# Fitting a minibinder to a deazaflavin-dependent oxidoreductase

The surface this binder covers is a largely nonpolar patch of strands and loops, with a helix along one side and charged residues at the rim. It belongs to a nitroreductase family deazaflavin-dependent oxidoreductase from Actinomycetota. The binder has 66 residues and three helices. Every structure and outcome here is computed, and none is measured.

Target sequence: MGKVDAGGKTLRGRTTPLSAGESNRARRFMRRGSAWNVALYRRTKGRLGGKWRVGRTFLRGVPVCLVTTTGRRSGLPRTVPLLRLRDGDDVVIVASQGGMPRHPDWYFNIVANPAVHIEDFGDDFDAVATVADADTRARLWPRLVDMYPGFAMYQARADREIPVVVCRRQEAS

Starting binder, the first running best: MEELKRMIEEELVKIGRAAKRKGNRESYELFQMGVQAYNDANFQTKEEAREFLRNAKIILEVVESS

## Step 1: E9->N/N39->D

Binder E9, in helix 1, rests against target P81. Binder N39, in helix 2, touches target L83 and hydrogen-bonds to Y148, with a backbone hydrogen bond to Y154.

The pair is predicted to be very harmful and is dropped. No reliable binding mode emerges. A new negative charge beside target L83 may be costly to bury, though the substitution at position 9 could also be responsible.

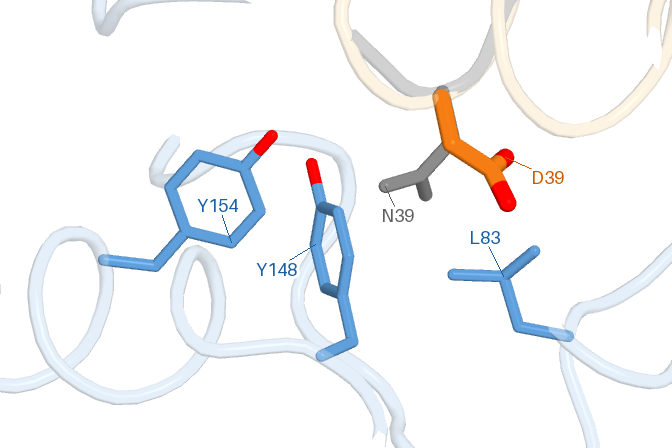
N39->D overlaid on the earlier pose, with the old side chain gray, the new one orange, and target L83, Y148 and Y154 blue. Each close-up shows one of several predicted models, with close polar atoms joined by dashes; the text goes by what most predictions agree on, which may be fewer bonds.

## Step 2: Q32->N/V62->E

Binder Q32, in helix 2, hydrogen-bonds to the backbone of target G61 and V62. The binder's own V62, in helix 3, lies against target R43.

Predicted affinity is far lower, and the binder's placement becomes uncertain. Asparagine keeps the amide but is one carbon shorter, so it may fail to reach the target backbone.

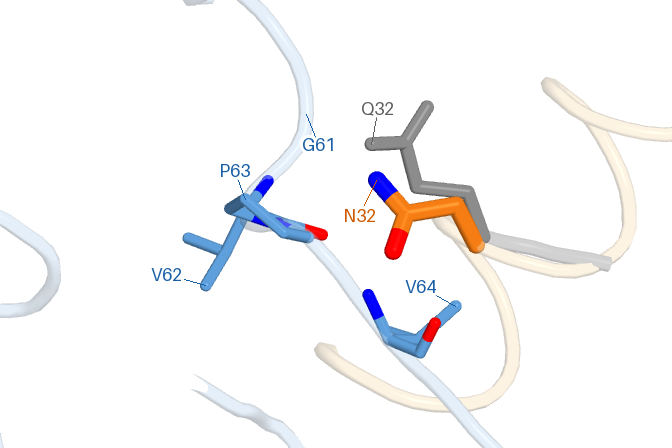
Q32->N overlaid on the earlier pose, beside target G61, V62, P63 and V64.

## Step 3: N24->M/G34->K

Binder N24 sits in a loop without lasting target contact, while G34, in helix 2, grazes target W36.

The predicted effect is negative. Neither new side chain engages the target, and the binder shifts. Its D40 gains a hydrogen bond to target Y154, but its A19, Y28 and V35 leave target F121, V64 and L82, respectively. The lost nonpolar packing probably outweighs the new bond.

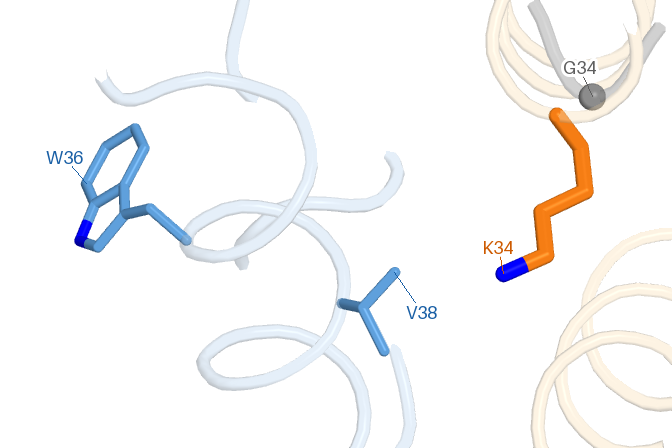
G34->K with target W36 and V38.

## Step 4: R17->K/F31->L

Binder R17, in helix 1, hydrogen-bonds to target T79 and forms a salt bridge with E119. Binder F31, in helix 2, nestles among target V64, L66, P81 and F121.

These substitutions are predicted to diminish binding sharply, leaving no trustworthy model of the complex. Leucine may underfill the hydrophobic patch, and lysine keeps the charge without arginine's hydrogen-bonding geometry. Either could matter.

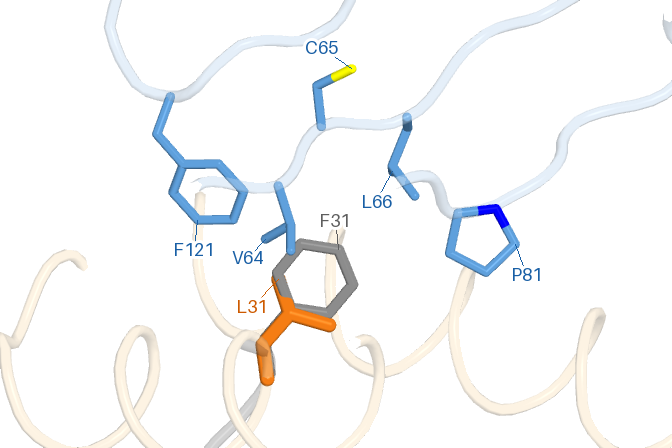
F31->L overlaid on the earlier pose, among target V64, L66, P81 and F121.

## Step 5: K5->R/A41->M

Neither binder K5, in helix 1, nor A41, in the loop after helix 2, holds a steady contact with the target.

The pair is predicted to be helpful and joins the running best. Binder R5 brushes target M100, binder M41 stays free, and a shift takes binder V13 off target L66. These contacts do not explain the gain.

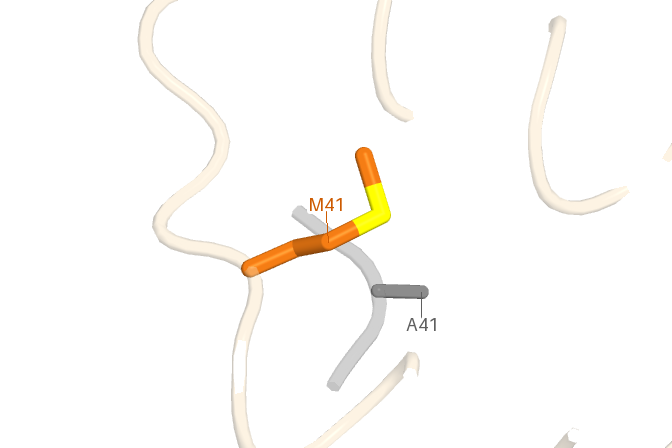
A41->M, with no target residue near enough to draw.

## Step 6: G23->K/G34->I

Binder G23 is a loop residue with no regular partner, and G34 lightly touches target W36.

The pair is predicted to be harmless but brings no gain, so the running best stands. Neither new side chain settles on the target. As the binder moves, its E26 and L30 replace its L12 and I15 against target W36, its A37 meets target W52, and its R17 loses the hydrogen bond to target T79. Gains and losses seem to cancel.

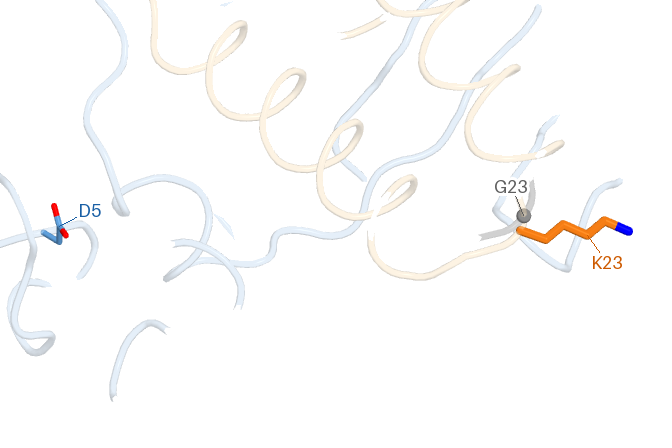
G23->K with target D5.

## Step 7: V13->L/G34->V

Binder V13, in helix 1, sits against target T79 and V80, while binder G34 skims target W36.

Predicted affinity is lower. Binder L13 retains only target T79, and binder V34 reaches target W52. Hydrogen bonds form to target Q97 and Y148, but binder L12 and I15 leave target W36, and binder Q32 loses its packing against target V62. Leucine may fit the strand surface less well than valine, although its effect is not isolated.

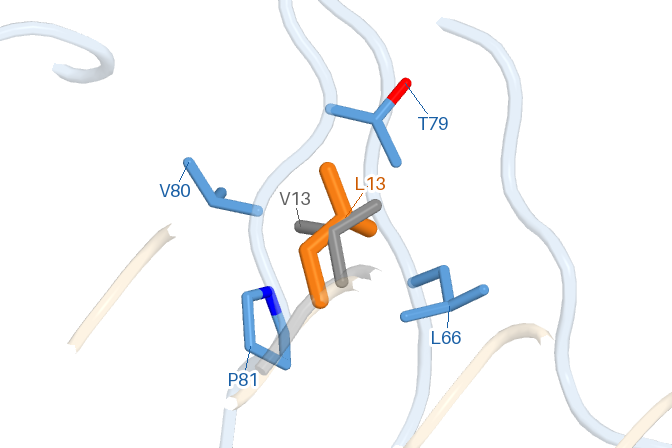
V13->L with target L66, T79, V80 and P81.

## Step 8: E9->K/I59->M

Binder E9 contacts target P81, and binder I59, in helix 3, leans on target W36.

The predicted effect is strongly negative, with no dependable docking. Reversing the charge at position 9 may bring repulsion from nearby target R78, and flexible methionine may pack less firmly than isoleucine.

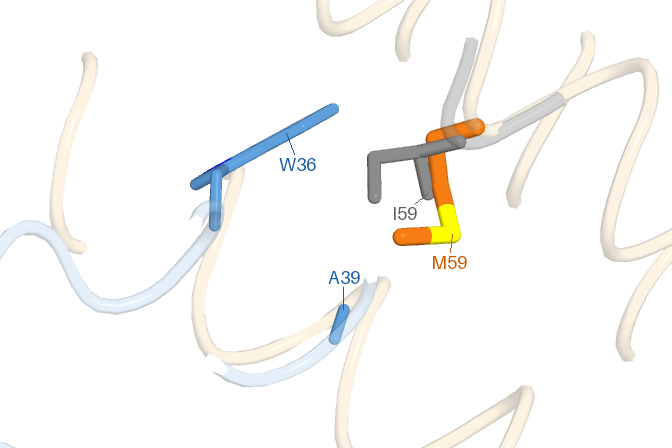
I59->M overlaid on the earlier pose, near target W36 and A39.

## Step 9: Q32->R/E61->D

Binder Q32 lies along target G61, V62 and V64, hydrogen-bonding to the V62 backbone. Binder E61, in helix 3, has no stable contact.

This combination is predicted to be very harmful, and the binder finds no convincing position. Arginine's length and charge may not suit a site where a neutral amide fits against the backbone.

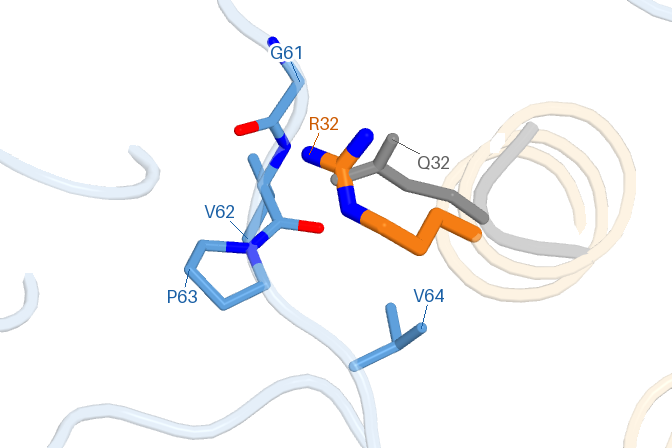
Q32->R overlaid on the earlier pose, beside target G61, V62, P63 and V64.

## Step 10: R17->M/F31->Y

Binder R17 makes polar links to target T79 and E119, and binder F31 covers target V64, L66, P81 and F121.

Predicted affinity is much lower, and the model cannot place the binder reliably. Methionine cannot form the salt bridge, while tyrosine may push a hydroxyl into nonpolar surroundings. Their shares of the loss cannot be separated.

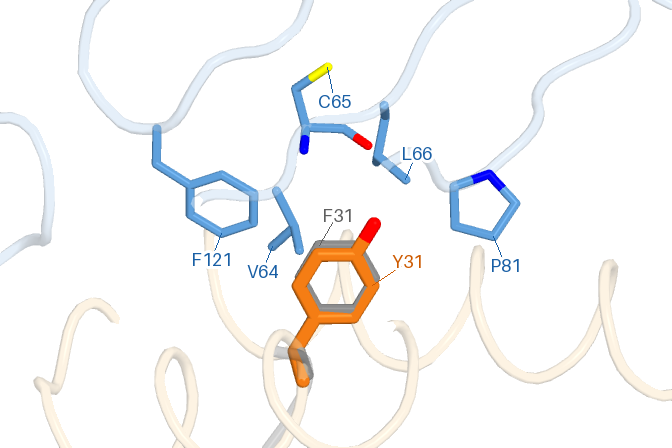
F31->Y overlaid on the earlier pose, among target V64, L66, P81 and F121.

## Step 11: K20->R/E29->L

Binder K20, in helix 1, forms salt bridges with target E119 and D124. Binder E29, in helix 2, just reaches target G50.

Predicted affinity is about unchanged, and the pair is not kept. Binder R20 pairs with target D124 and lies on F121, while binder L29 grazes target L59. Binder E9 gains a salt bridge to target R78, but binder L12, I15 and F52 come off target W36. Keeping a positive charge by the acidic rim may be why arginine is tolerated.

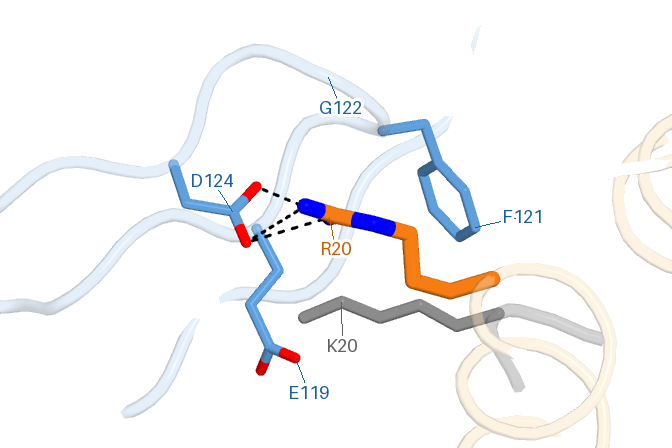
K20->R with target E119, F121 and D124.

## Step 12: E9->Y/E26->F

Binder E9 rests on target P81, whereas binder E26, in helix 2, has no persistent partner.

The substitutions are predicted to diminish binding greatly, and no clear bound arrangement remains. The aromatic rings may crowd the interface, or removing both acidic groups may weaken attraction to nearby target arginines.

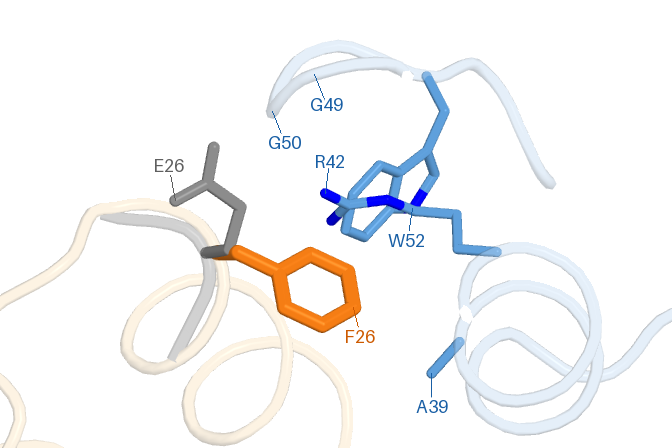
E26->F overlaid on the earlier pose, near target A39, R42 and W52.

## Step 13: L12->Y/I59->Y

Binder L12, in helix 1, touches target W36 and P81. Binder I59 meets the same tryptophan from helix 3.

The predicted effect is strongly negative, and the complex is poorly defined. The tyrosines may be too bulky here, disturbing either the interface or the packing of the binder's own helices.

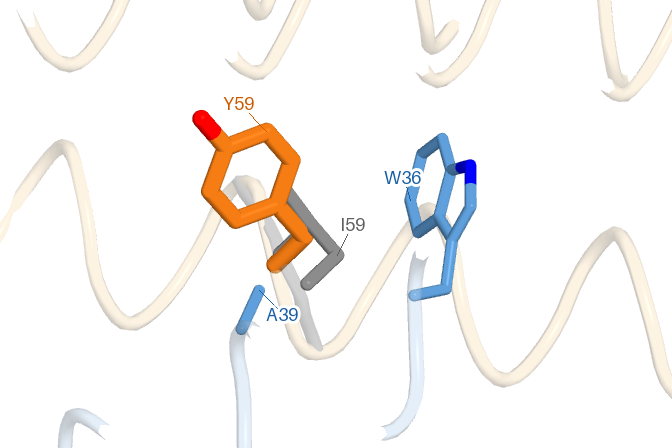
I59->Y overlaid on the earlier pose, near target W36 and A39.

## Step 14: Q32->Y/S66->T

Binder Q32 fits against target G61, V62 and V64 and bonds to the V62 backbone. S66, at the binder's C-terminus, makes no lasting contact.

Predicted affinity is far lower. Binder Y32 lies against target F58 and V64 without the backbone hydrogen bond. Despite a new salt bridge from binder E2 to target R102, the shifted binder loses the hold of its Y28 on target V64 and its I15 on target W36. Together with steps 2 and 9, this suggests that glutamine's length and amide both matter, though each step carries a second substitution.

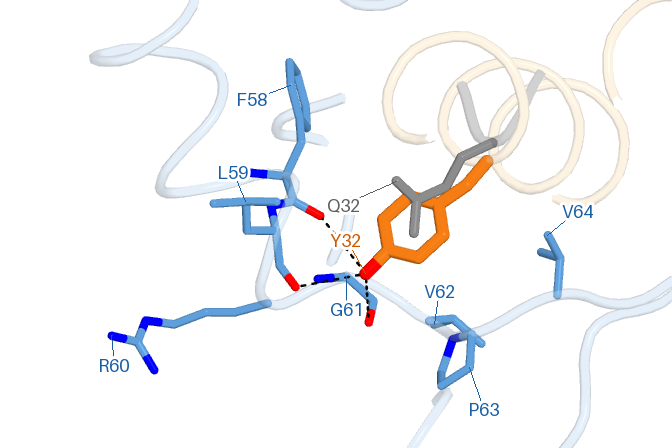
Q32->Y with target F58, G61, V62 and V64.

## Step 15: L12->E/E61->I

Binder L12 makes nonpolar contact with target W36 and P81, while binder E61 has no steady partner.

The pair is predicted to be very harmful, yielding no credible placement. A likely cause is the cost of stripping water from a carboxylate at the hydrophobic position 12.

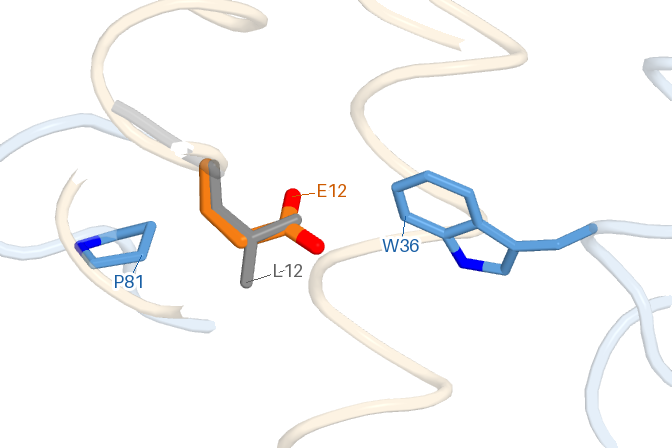
L12->E overlaid on the earlier pose, with target W36 and P81.

## Step 16: N39->Q/A56->V

In the running best, binder N39 touches target L83 and has a backbone hydrogen bond to Y154. Binder A56, in helix 3, sits against target W36.

The substitutions are predicted to boost binding, and both join the running best. Binder Q39 keeps the old contacts, adds packing against target Y148 and Y154, and hydrogen-bonds to target S96. Binder V56 has no stable contact. The binder shifts so that its M33 meets target W36 as its L12 and I15 leave, and its A37 and F52 meet target W52. The longer amide probably fills its site better, although valine may contribute through the shift.

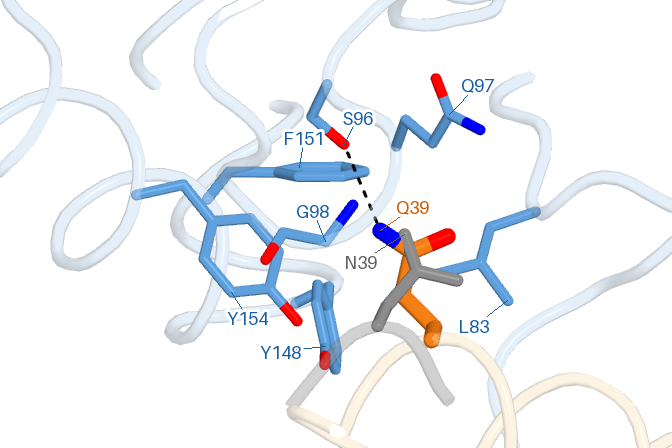
N39->Q with target L83, S96, Y148 and Y154.

## Step 17: Q36->I/M41->A

Binder Q36, in helix 2, touches target V62 and Y148 and hydrogen-bonds to the V62 backbone. Binder M41, which reverts to alanine, grazes target R53.

Predicted affinity is higher, and this becomes the running best. Binder I36 lies against target F58 and V62, and binder A41 brushes target G98. Binder R5 gains a hydrogen bond to target Q97, and binder E9 and M33 meet target P81 and F58, respectively, while binder Q39 loses its packing against target Y154. Covering nonpolar surface may more than repay the lost hydrogen bond, though isoleucine is not tested alone.

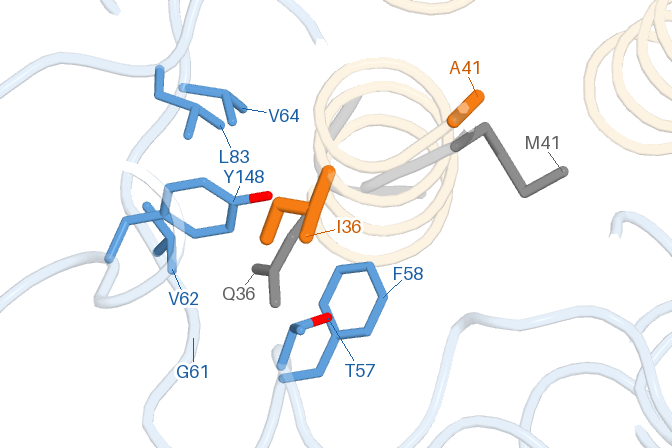
Q36->I/M41->A with target F58, V62, L83 and Y148.

## The resulting design and what the target wants

The overall best is the step 17 design, carrying K5->R/Q36->I/N39->Q/A56->V. Its predicted affinity is far higher than the starting binder's, and its interface is modelled with confidence.

Final sequence: MEELRRMIEEELVKIGRAAKRKGNRESYELFQMGVIAYQDANFQTKEEAREFLRNVKIILEVVESS

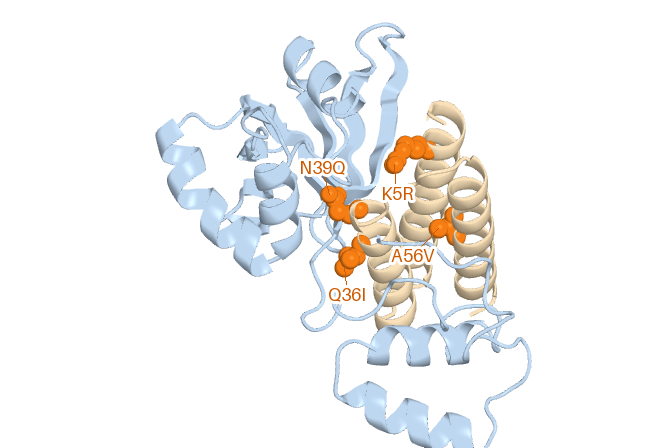
The whole final complex, with the target pale blue, the binder pale orange, and side chains that differ from the start as orange spheres.

The predictions favor a hydrophobic center, with binder L12, V13, F31 and V35 covering the target strands around V64 and P81, and binder I36 against target F58 and V62. Alongside it, binder M33 covers target W36, and binder A37, F52 and I59 gather around target W52.

They also favor glutamine at binder positions 32 and 39, where a neutral amide can reach the target backbone. At the rim, positive side chains at binder positions 17 and 20 complement target E119 and D124, with either lysine or arginine tolerated at 20.

Because substitutions come in pairs, advice on any single position is an inference. The predictions favor keeping binder E9, R17, F31 and Q32, avoiding negative charge at positions 12 and 39, and avoiding extra bulk at 12, 13 and 59.